The target is PTS system transporter subunit IIA.

Target sequence: MEIKEMLDPNLILTNLEIDTKDQALKKLSQCLSEQGYVSNVEEFIEDIYRREAEGQTGIGNYIAIPHSKSAFVNKIGVAIGINKREIPWESLDDKGAKVIILFSVGDDTEDAKEHLKLLSLFARKLGNDAVVEQLLKAQSVDDVINAFA

Starting binder sequence: MIIKLFKKGLKKIKNANPETIIKMVKKYLKEKGRDNEEGLEEVLAFLFAYAISTGKDISKEKIEEFFDFLEEMN

Predicted starting complex, target first:
Amino acid sequence: MEIKEMLDPNLILTNLEIDTKDQALKKLSQCLSEQGYVSNVEEFIEDIYRREAEGQTGIGNYIAIPHSKSAFVNKIGVAIGINKREIPWESLDDKGAKVIILFSVGDDTEDAKEHLKLLSLFARKLGNDAVVEQLLKAQSVDDVINAFA
Amino acid sequence: MIIKLFKKGLKKIKNANPETIIKMVKKYLKEKGRDNEEGLEEVLAFLFAYAISTGKDISKEKIEEFFDFLEEMN
Repeated sequence: MEIKEMLDPNLILTNLEIDTKDQALKKLSQCLSEQGYVSNVEEFIEDIYRREAEGQTGIGNYIAIPHSKSAFVNKIGVAIGINKREIPWESLDDKGAKVIILFSVGDDTEDAKEHLKLLSLFARKLGNDAVVEQLLKAQSVDDVINAFA
Repeated sequence: MIIKLFKKGLKKIKNANPETIIKMVKKYLKEKGRDNEEGLEEVLAFLFAYAISTGKDISKEKIEEFFDFLEEMN
């Protein structure tokens, strides 16, 4: 399974001008809701914050991967936001986030296994400095998709 | 590669020793006949994802639990 096959172009937003984590989560969650992935934006975001109380979702290099199991997810999905500037986000390298990759994951056992597989695929790609640089410079949906090819 | 990201991420995780964890993963892979760079990168990616998804420490006890989880996925 390749990340490219999992990407929905309608869930990729570039050139964002967002200032806070709340704004990023709301923008991406609203996008997921509009595309049928999430049934309740506010409750979904609450689940993400509950998960973040257990540990940070910024993985360094200006990348955040917010996620949580949630009863308010209709199907597994990935929304990607490329922001024009760094915003505050608790991260492993004490920097903020500019690339936000938001996972929608249901709360059943099958979704949990699929989520871990998706996270591992993303982690492998995001461990590649060239991929990270491509994402940080991305200005179009195709730029994002090509970074994961 | 993923090893660099894994080591960097563990600097912030309490009581984690990345060199010890990598040795444990290599031992696991050797028992499976997969002690090579591709196998190491794959398992470390899963371990990183596992740690991120739970938001918790990676201790020796947690790594044993993780290996059990990997066996179930196969």

All structures and effects on binding described here are estimates from structure prediction, and none was measured.

The first variant changed binder Gly9 to Tyr in helix 1, where the glycine only grazed target Leu92. Compared with the starting design, it was predicted to enhance affinity. Tyr9 packed on Leu92, as did binder Lys8, although Lys8 lost its hydrogen bond to target Asn61 and binder Leu5 left target Gly127. Covering the greasy leucine with a ring probably outweighed those losses. Tyr9 was carried forward.

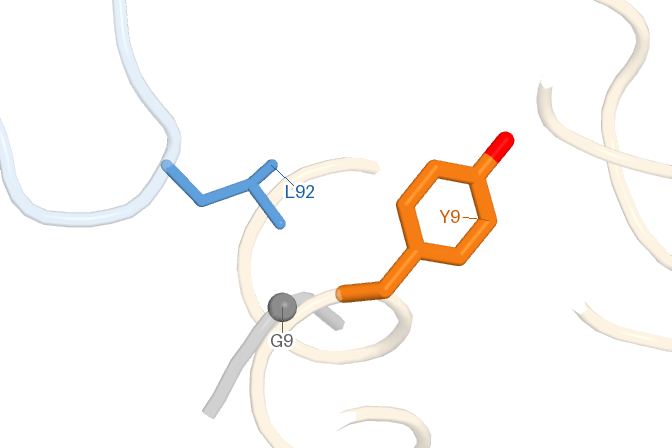
Gly9 to Tyr beside target Leu92, with the old side chain in gray, the new one in orange and target residues in blue. These views use one predicted model apiece and draw its polar contacts as dashes; the discussion ignores those that don't recur across predictions.

Next came Met1 to Phe with Phe48 to Ile. Binder Met1 lay loosely against target Gly127 and Asn128, while Phe48, in helix 3, packed on target Ala123. Predicted affinity fell far below the running best. No reliable pose emerged, so the two mutations could not be told apart, and both were dropped.

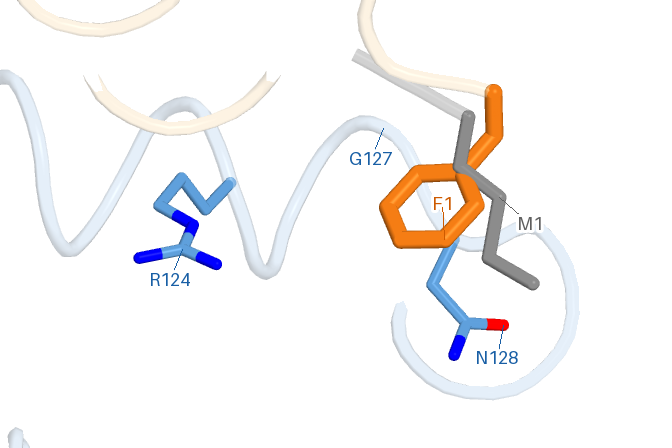
Met1 to Phe near target Arg124, Gly127 and Asn128.

Lys8 to Arg was combined with Gly55 to Pro. Binder Lys8 packed on target Leu92, and Gly55, in the loop after helix 3, brushed target Glu54. This variant was predicted to bind better. Arg8 kept the Leu92 contact and hydrogen-bonded to the backbone of target Ile59, while Pro55 packed on target Arg51 and Glu54; binder Ile52 lost its packing on target Ile65. Arginine's reach and proline's stiffening of the loop may each have helped. Both were kept.

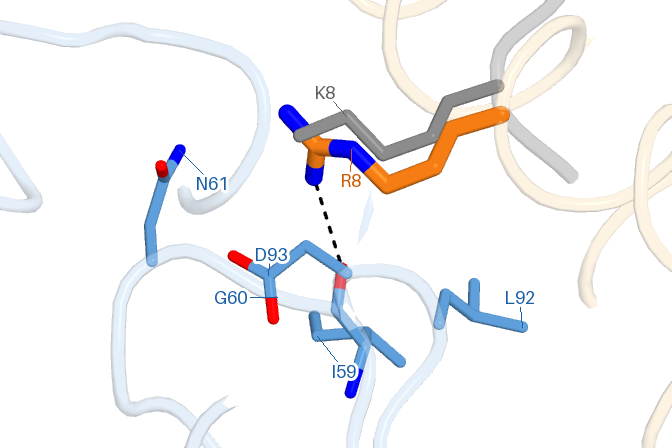
Lys8 to Arg among target Ile59, Gly60, Asn61, Leu92 and Asp93.

Glu38 to Trp and Glu42 to Gly altered two acids in binder helix 3. Glu38 formed a salt bridge with target Arg124, which Glu42 only skimmed. The mutant was expected to bind less avidly than the running best. Trp38 found no stable contact, and Gly42 added none. Losing the charge pair, or loosening the helix with glycine, could explain the decline. Neither was kept.

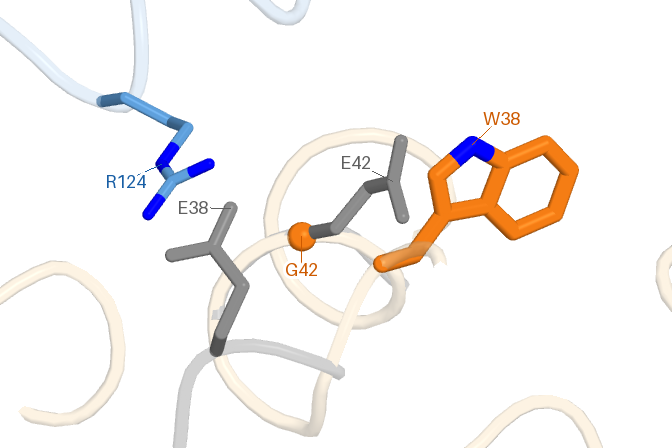
Glu38 to Trp and Glu42 to Gly near target Arg124, with the old binder laid onto the new pose.

A single change was then made to helix 3: Ala49 to Tyr, where the alanine packed on target Leu119 and Ser120. The predicted outcome was a steep decline. Tyr49 packed on target Leu116 and Leu119 instead, and binder Phe48 lost target Ala123. The ring was probably too bulky for the space between the helices, and Ala49 stayed.

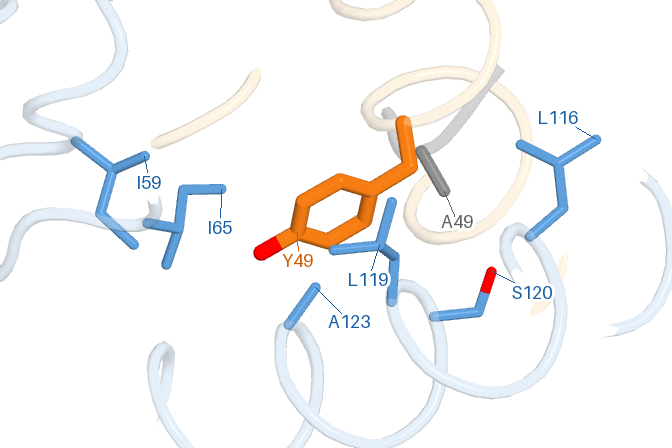
Ala49 to Tyr among target Ile59, Ile65, Leu116, Leu119, Ser120 and Ala123.

Ile52 to Pro came with Ser53 to Arg, at the end of helix 3. The backbone of binder Ile52 hydrogen-bonded to target Arg51 and His67, and Ser53 lightly touched those two along with His115, Leu116 and Leu119. For this pair, predicted binding was far lower. The complex could not be placed with confidence. Proline may have distorted the helix end, or arginine may have fitted poorly beside the leucines. The pair was discarded.

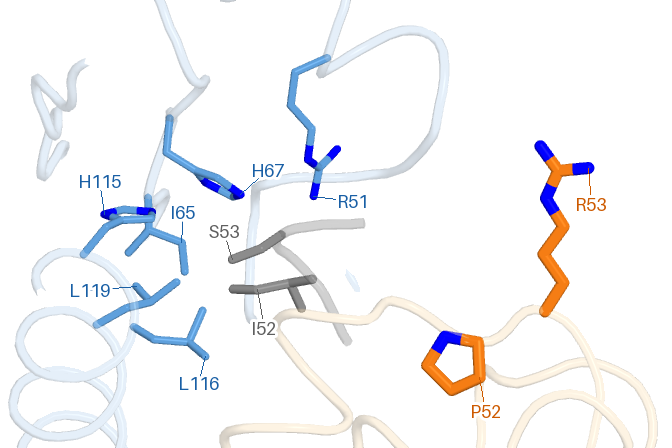
Ile52 to Pro and Ser53 to Arg, laid onto the earlier design's pose, near target Arg51, His67, His115, Leu116 and Leu119.

Another variant joined Glu38 to Ile with Tyr50 to Arg. Binder Glu38 paired with target Arg124, and Tyr50 had marginal contact with target Leu116. Compared with the running best, it was predicted to reduce affinity. Ile38 and Arg50 only grazed those same partners, and binder Glu42 took over the salt bridge. That replacement may have been inadequate, or position 50 may prefer a ring to a charge. Neither mutation was adopted.

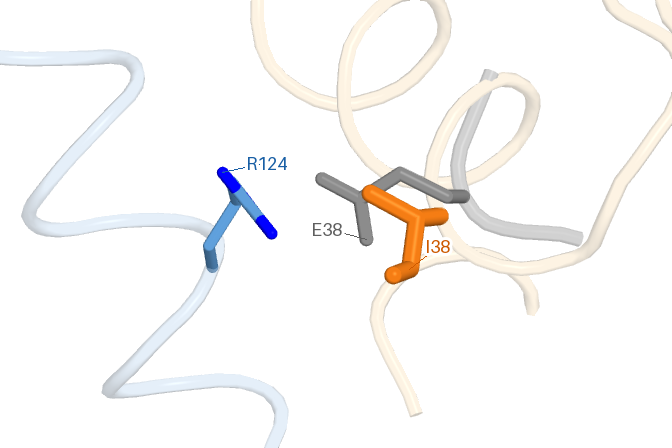
Glu38 to Ile beside target Arg124.

Met1 to Gly removed the binder's N-terminal side chain, at a residue now making a backbone-to-backbone hydrogen bond with target Gly127. Predicted affinity was about level with the running best. Gly1 made the same bond, which needs no side chain, and binder Leu5 picked up target Ala123. Met1 was left in place.

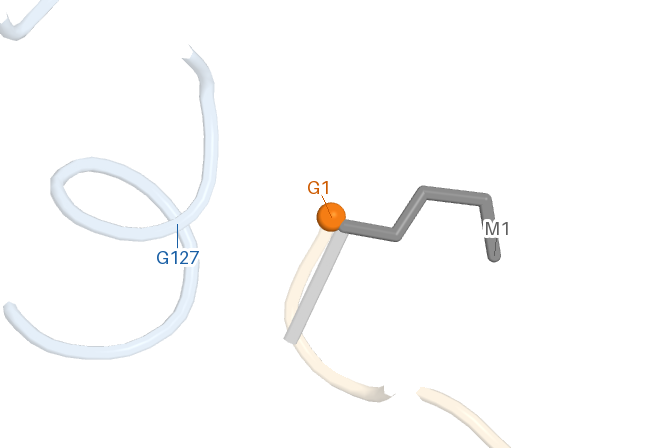
Met1 to Gly beside target Gly127.

Ile52 to Met was paired with Asp68 to Lys. Binder Ile52 held target Arg51 and His67 through its backbone, while Asp68, in helix 4, had no lasting target contact. The variant was predicted to bind about equally. Met52 kept the hydrogen bonds and added packing on target Ile65 and His67, and Lys68 stayed out of the interface. The extra packing brought no evident gain in this pairing, and the running best was unchanged.

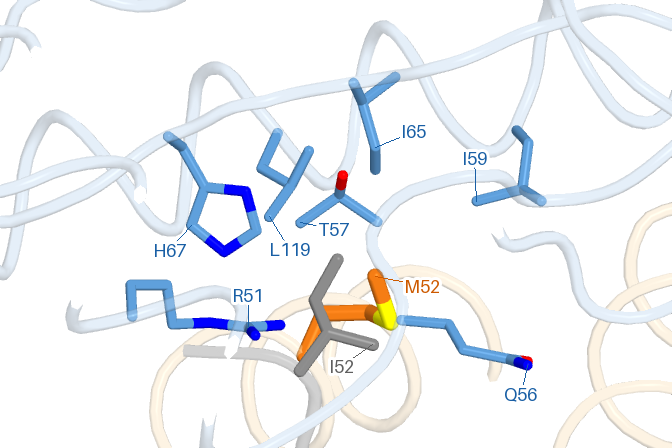
Ile52 to Met near target Arg51, Ile59, Ile65, His67 and Leu119.

Ile52 to Met was then tried with Ser53 to Ile. Binder Ile52 made its two backbone bonds, and Ser53 sat loosely by target His115, Leu116 and Leu119. This mutant was expected to bind more avidly than the running best. Met52 made the same contacts as in the previous variant, and Ile53 packed on all three of those residues. That comparison suggested that the gain came mainly from Ile53 filling a hydrophobic patch, though it was never tried alone. Both were carried forward.

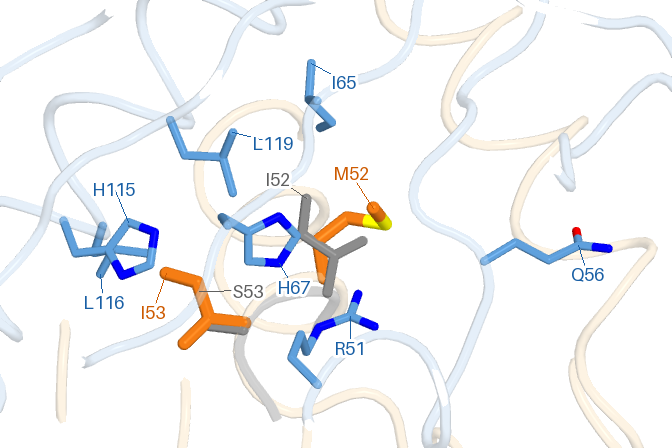
Ile52 to Met and Ser53 to Ile against target Arg51, Ile65, His67, His115, Leu116 and Leu119.

Two changes were made to this binder: Met1 to Gly and Met52 to Val. Met1 now just brushed target Gly127 and Asn128, and Met52 packed on target Ile65 and His67. The predicted outcome was a decline. Gly1 hydrogen-bonded to Gly127, while Val52 kept its backbone bonds but traded its packing for target Leu119. Since Gly1 had been neutral earlier, valine's shorter reach was the likelier cause. Both were set aside.

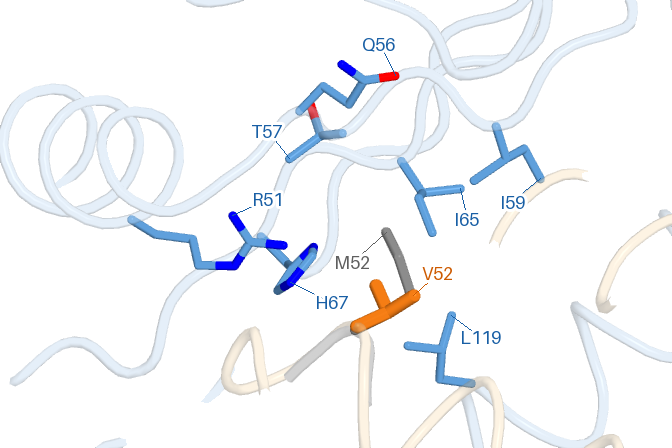
Met52 to Val near target Arg51, Ile65, His67 and Leu119.

Leu5 to Asn accompanied Glu38 to Gly. Binder Leu5, in helix 1, packed on target Ile59, and Glu38 bridged to target Arg124. Here predicted binding was much lower. Both new residues made only faint contact, and binder Arg8 lost its hydrogen bond to Ile59. Hydrophobic packing and a salt bridge had gone together, so either could have mattered. The variant was dropped.

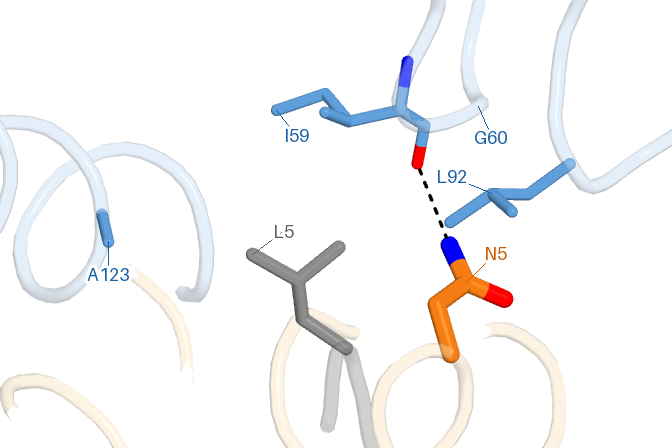
Leu5 to Asn near target Ile59, Gly60, Leu92 and Ala123.

Phe48 to Lys replaced a binder ring that packed on target Ile59 and Ala123. Compared with the running best, it was predicted to reduce affinity sharply. No trustworthy pose was found, plausibly because a charge is costly to bury between nonpolar residues. Phe48 stayed.

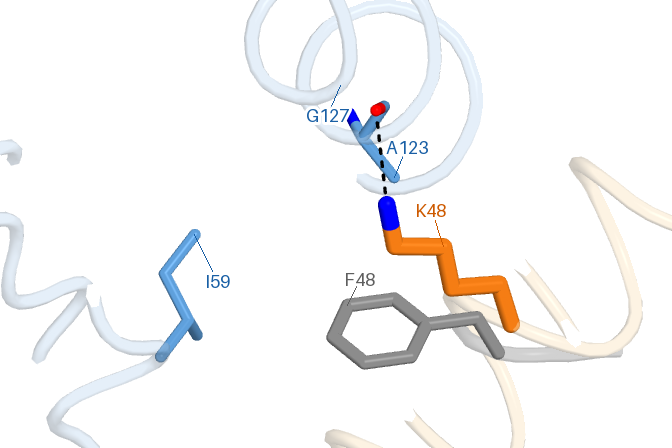
Phe48 to Lys near target Ile59, Ala123 and Gly127.

Arg8 to Lys and Ile53 to Ser restored two starting residues. Binder Arg8 engaged target Ile59 and Leu92, and Ile53 covered target His115, Leu116 and Leu119. Predicted affinity was diminished versus the running best. Lys8 kept Leu92 but lacked the hydrogen bond, and Ser53 made only slight contact, although binder Ala49 gained Leu116. This fitted the earlier gains without separating the two positions. Arg8 and Ile53 remained.

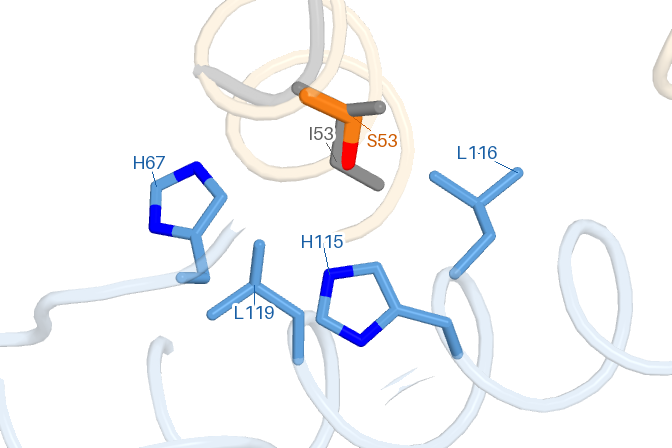
Ile53 to Ser near target His67, His115, Leu116 and Leu119.

Leu5 to Phe enlarged a binder side chain resting on target Ile59. The variant was predicted to bind worse. Phe5 still packed on Ile59, and binder Met52 gained target Leu119, so the contacts did not explain the loss. Leu5 was retained.

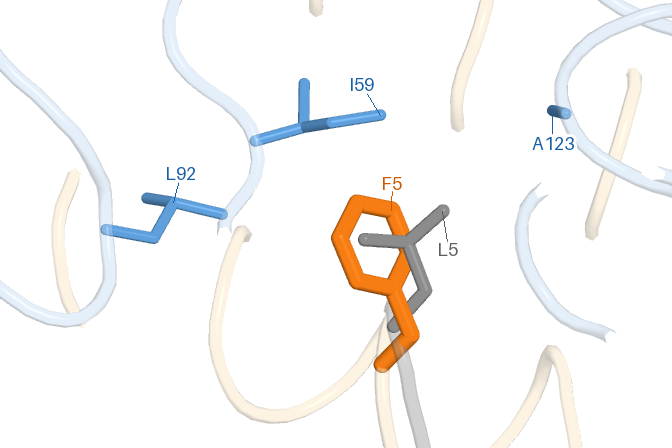
Leu5 to Phe near target Ile59, Leu92 and Ala123.

Tyr50 to Trp was combined with Phe69 to Val. Binder Tyr50 grazed target Leu116, and Phe69, in helix 4, packed on it. The mutant was expected to bind more avidly than the running best. Both new residues touched Leu116 only lightly, so the contacts offered no explanation; a better fit between the binder's own helices was one possibility. Both were kept.

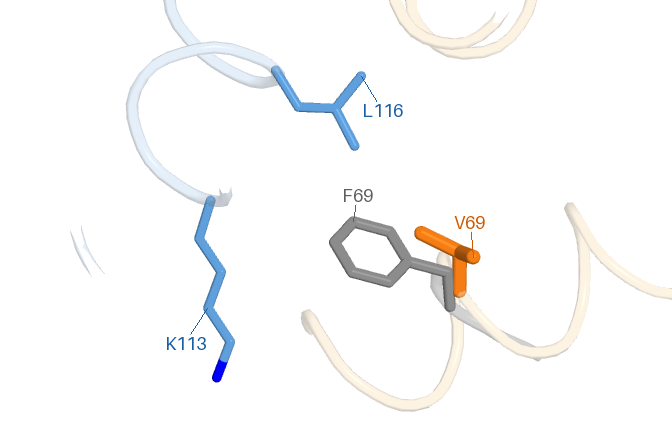
Phe69 to Val near target Lys113 and Leu116.

That variant was the best overall, with a confidently modelled interface and predicted binding far better than at the start. It carried Arg8, Tyr9, Trp50, Met52, Ile53, Pro55 and Val69.

Final binder sequence: MIIKLFKRYLKKIKNANPETIIKMVKKYLKEKGRDNEEGLEEVLAFLFAWAMITPKDISKEKIEEFFDVLEEMN

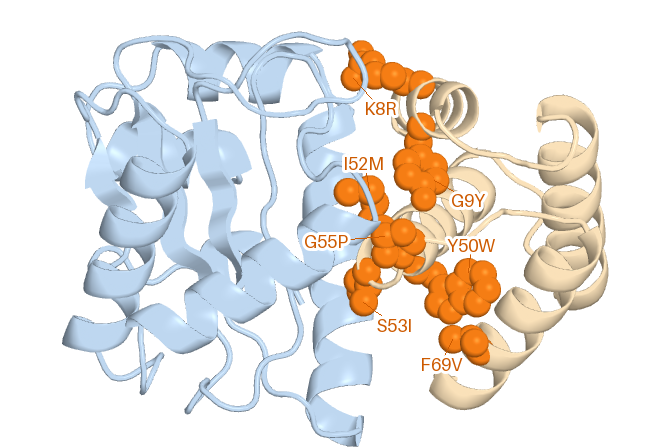
The whole final complex, with the target in pale blue, the binder in pale orange and the side chains that differ from the start as orange spheres.

Against this target, the predictions favored a largely hydrophobic helix 3 laid along the target's Leu116, Leu119, Ser120 and Ala123. On the binder, that meant aromatic Phe46 and Phe48, small Ala45 and Ala49, and Ile53 on the leucine patch. Met52 reached target Ile65 and His67 while its backbone bonded to Arg51 and His67, with Pro55 packing alongside. In helix 1, the favored residues were Leu5 on target Ile59, Arg8 bonding to the Ile59 backbone, and Tyr9 over target Leu92. Salt bridges lined the edge, from binder Glu38 and Glu41 to target Arg124, Lys4 to Asp129, and Lys12 to Asp94.

The predictions disfavored a charge at binder position 48 and a bulky ring at 49 or 5. Variants that removed Glu38, put Pro or Val at 52, or put a polar residue at 5 or 53 also fared worse, though each of these changes came with a second mutation.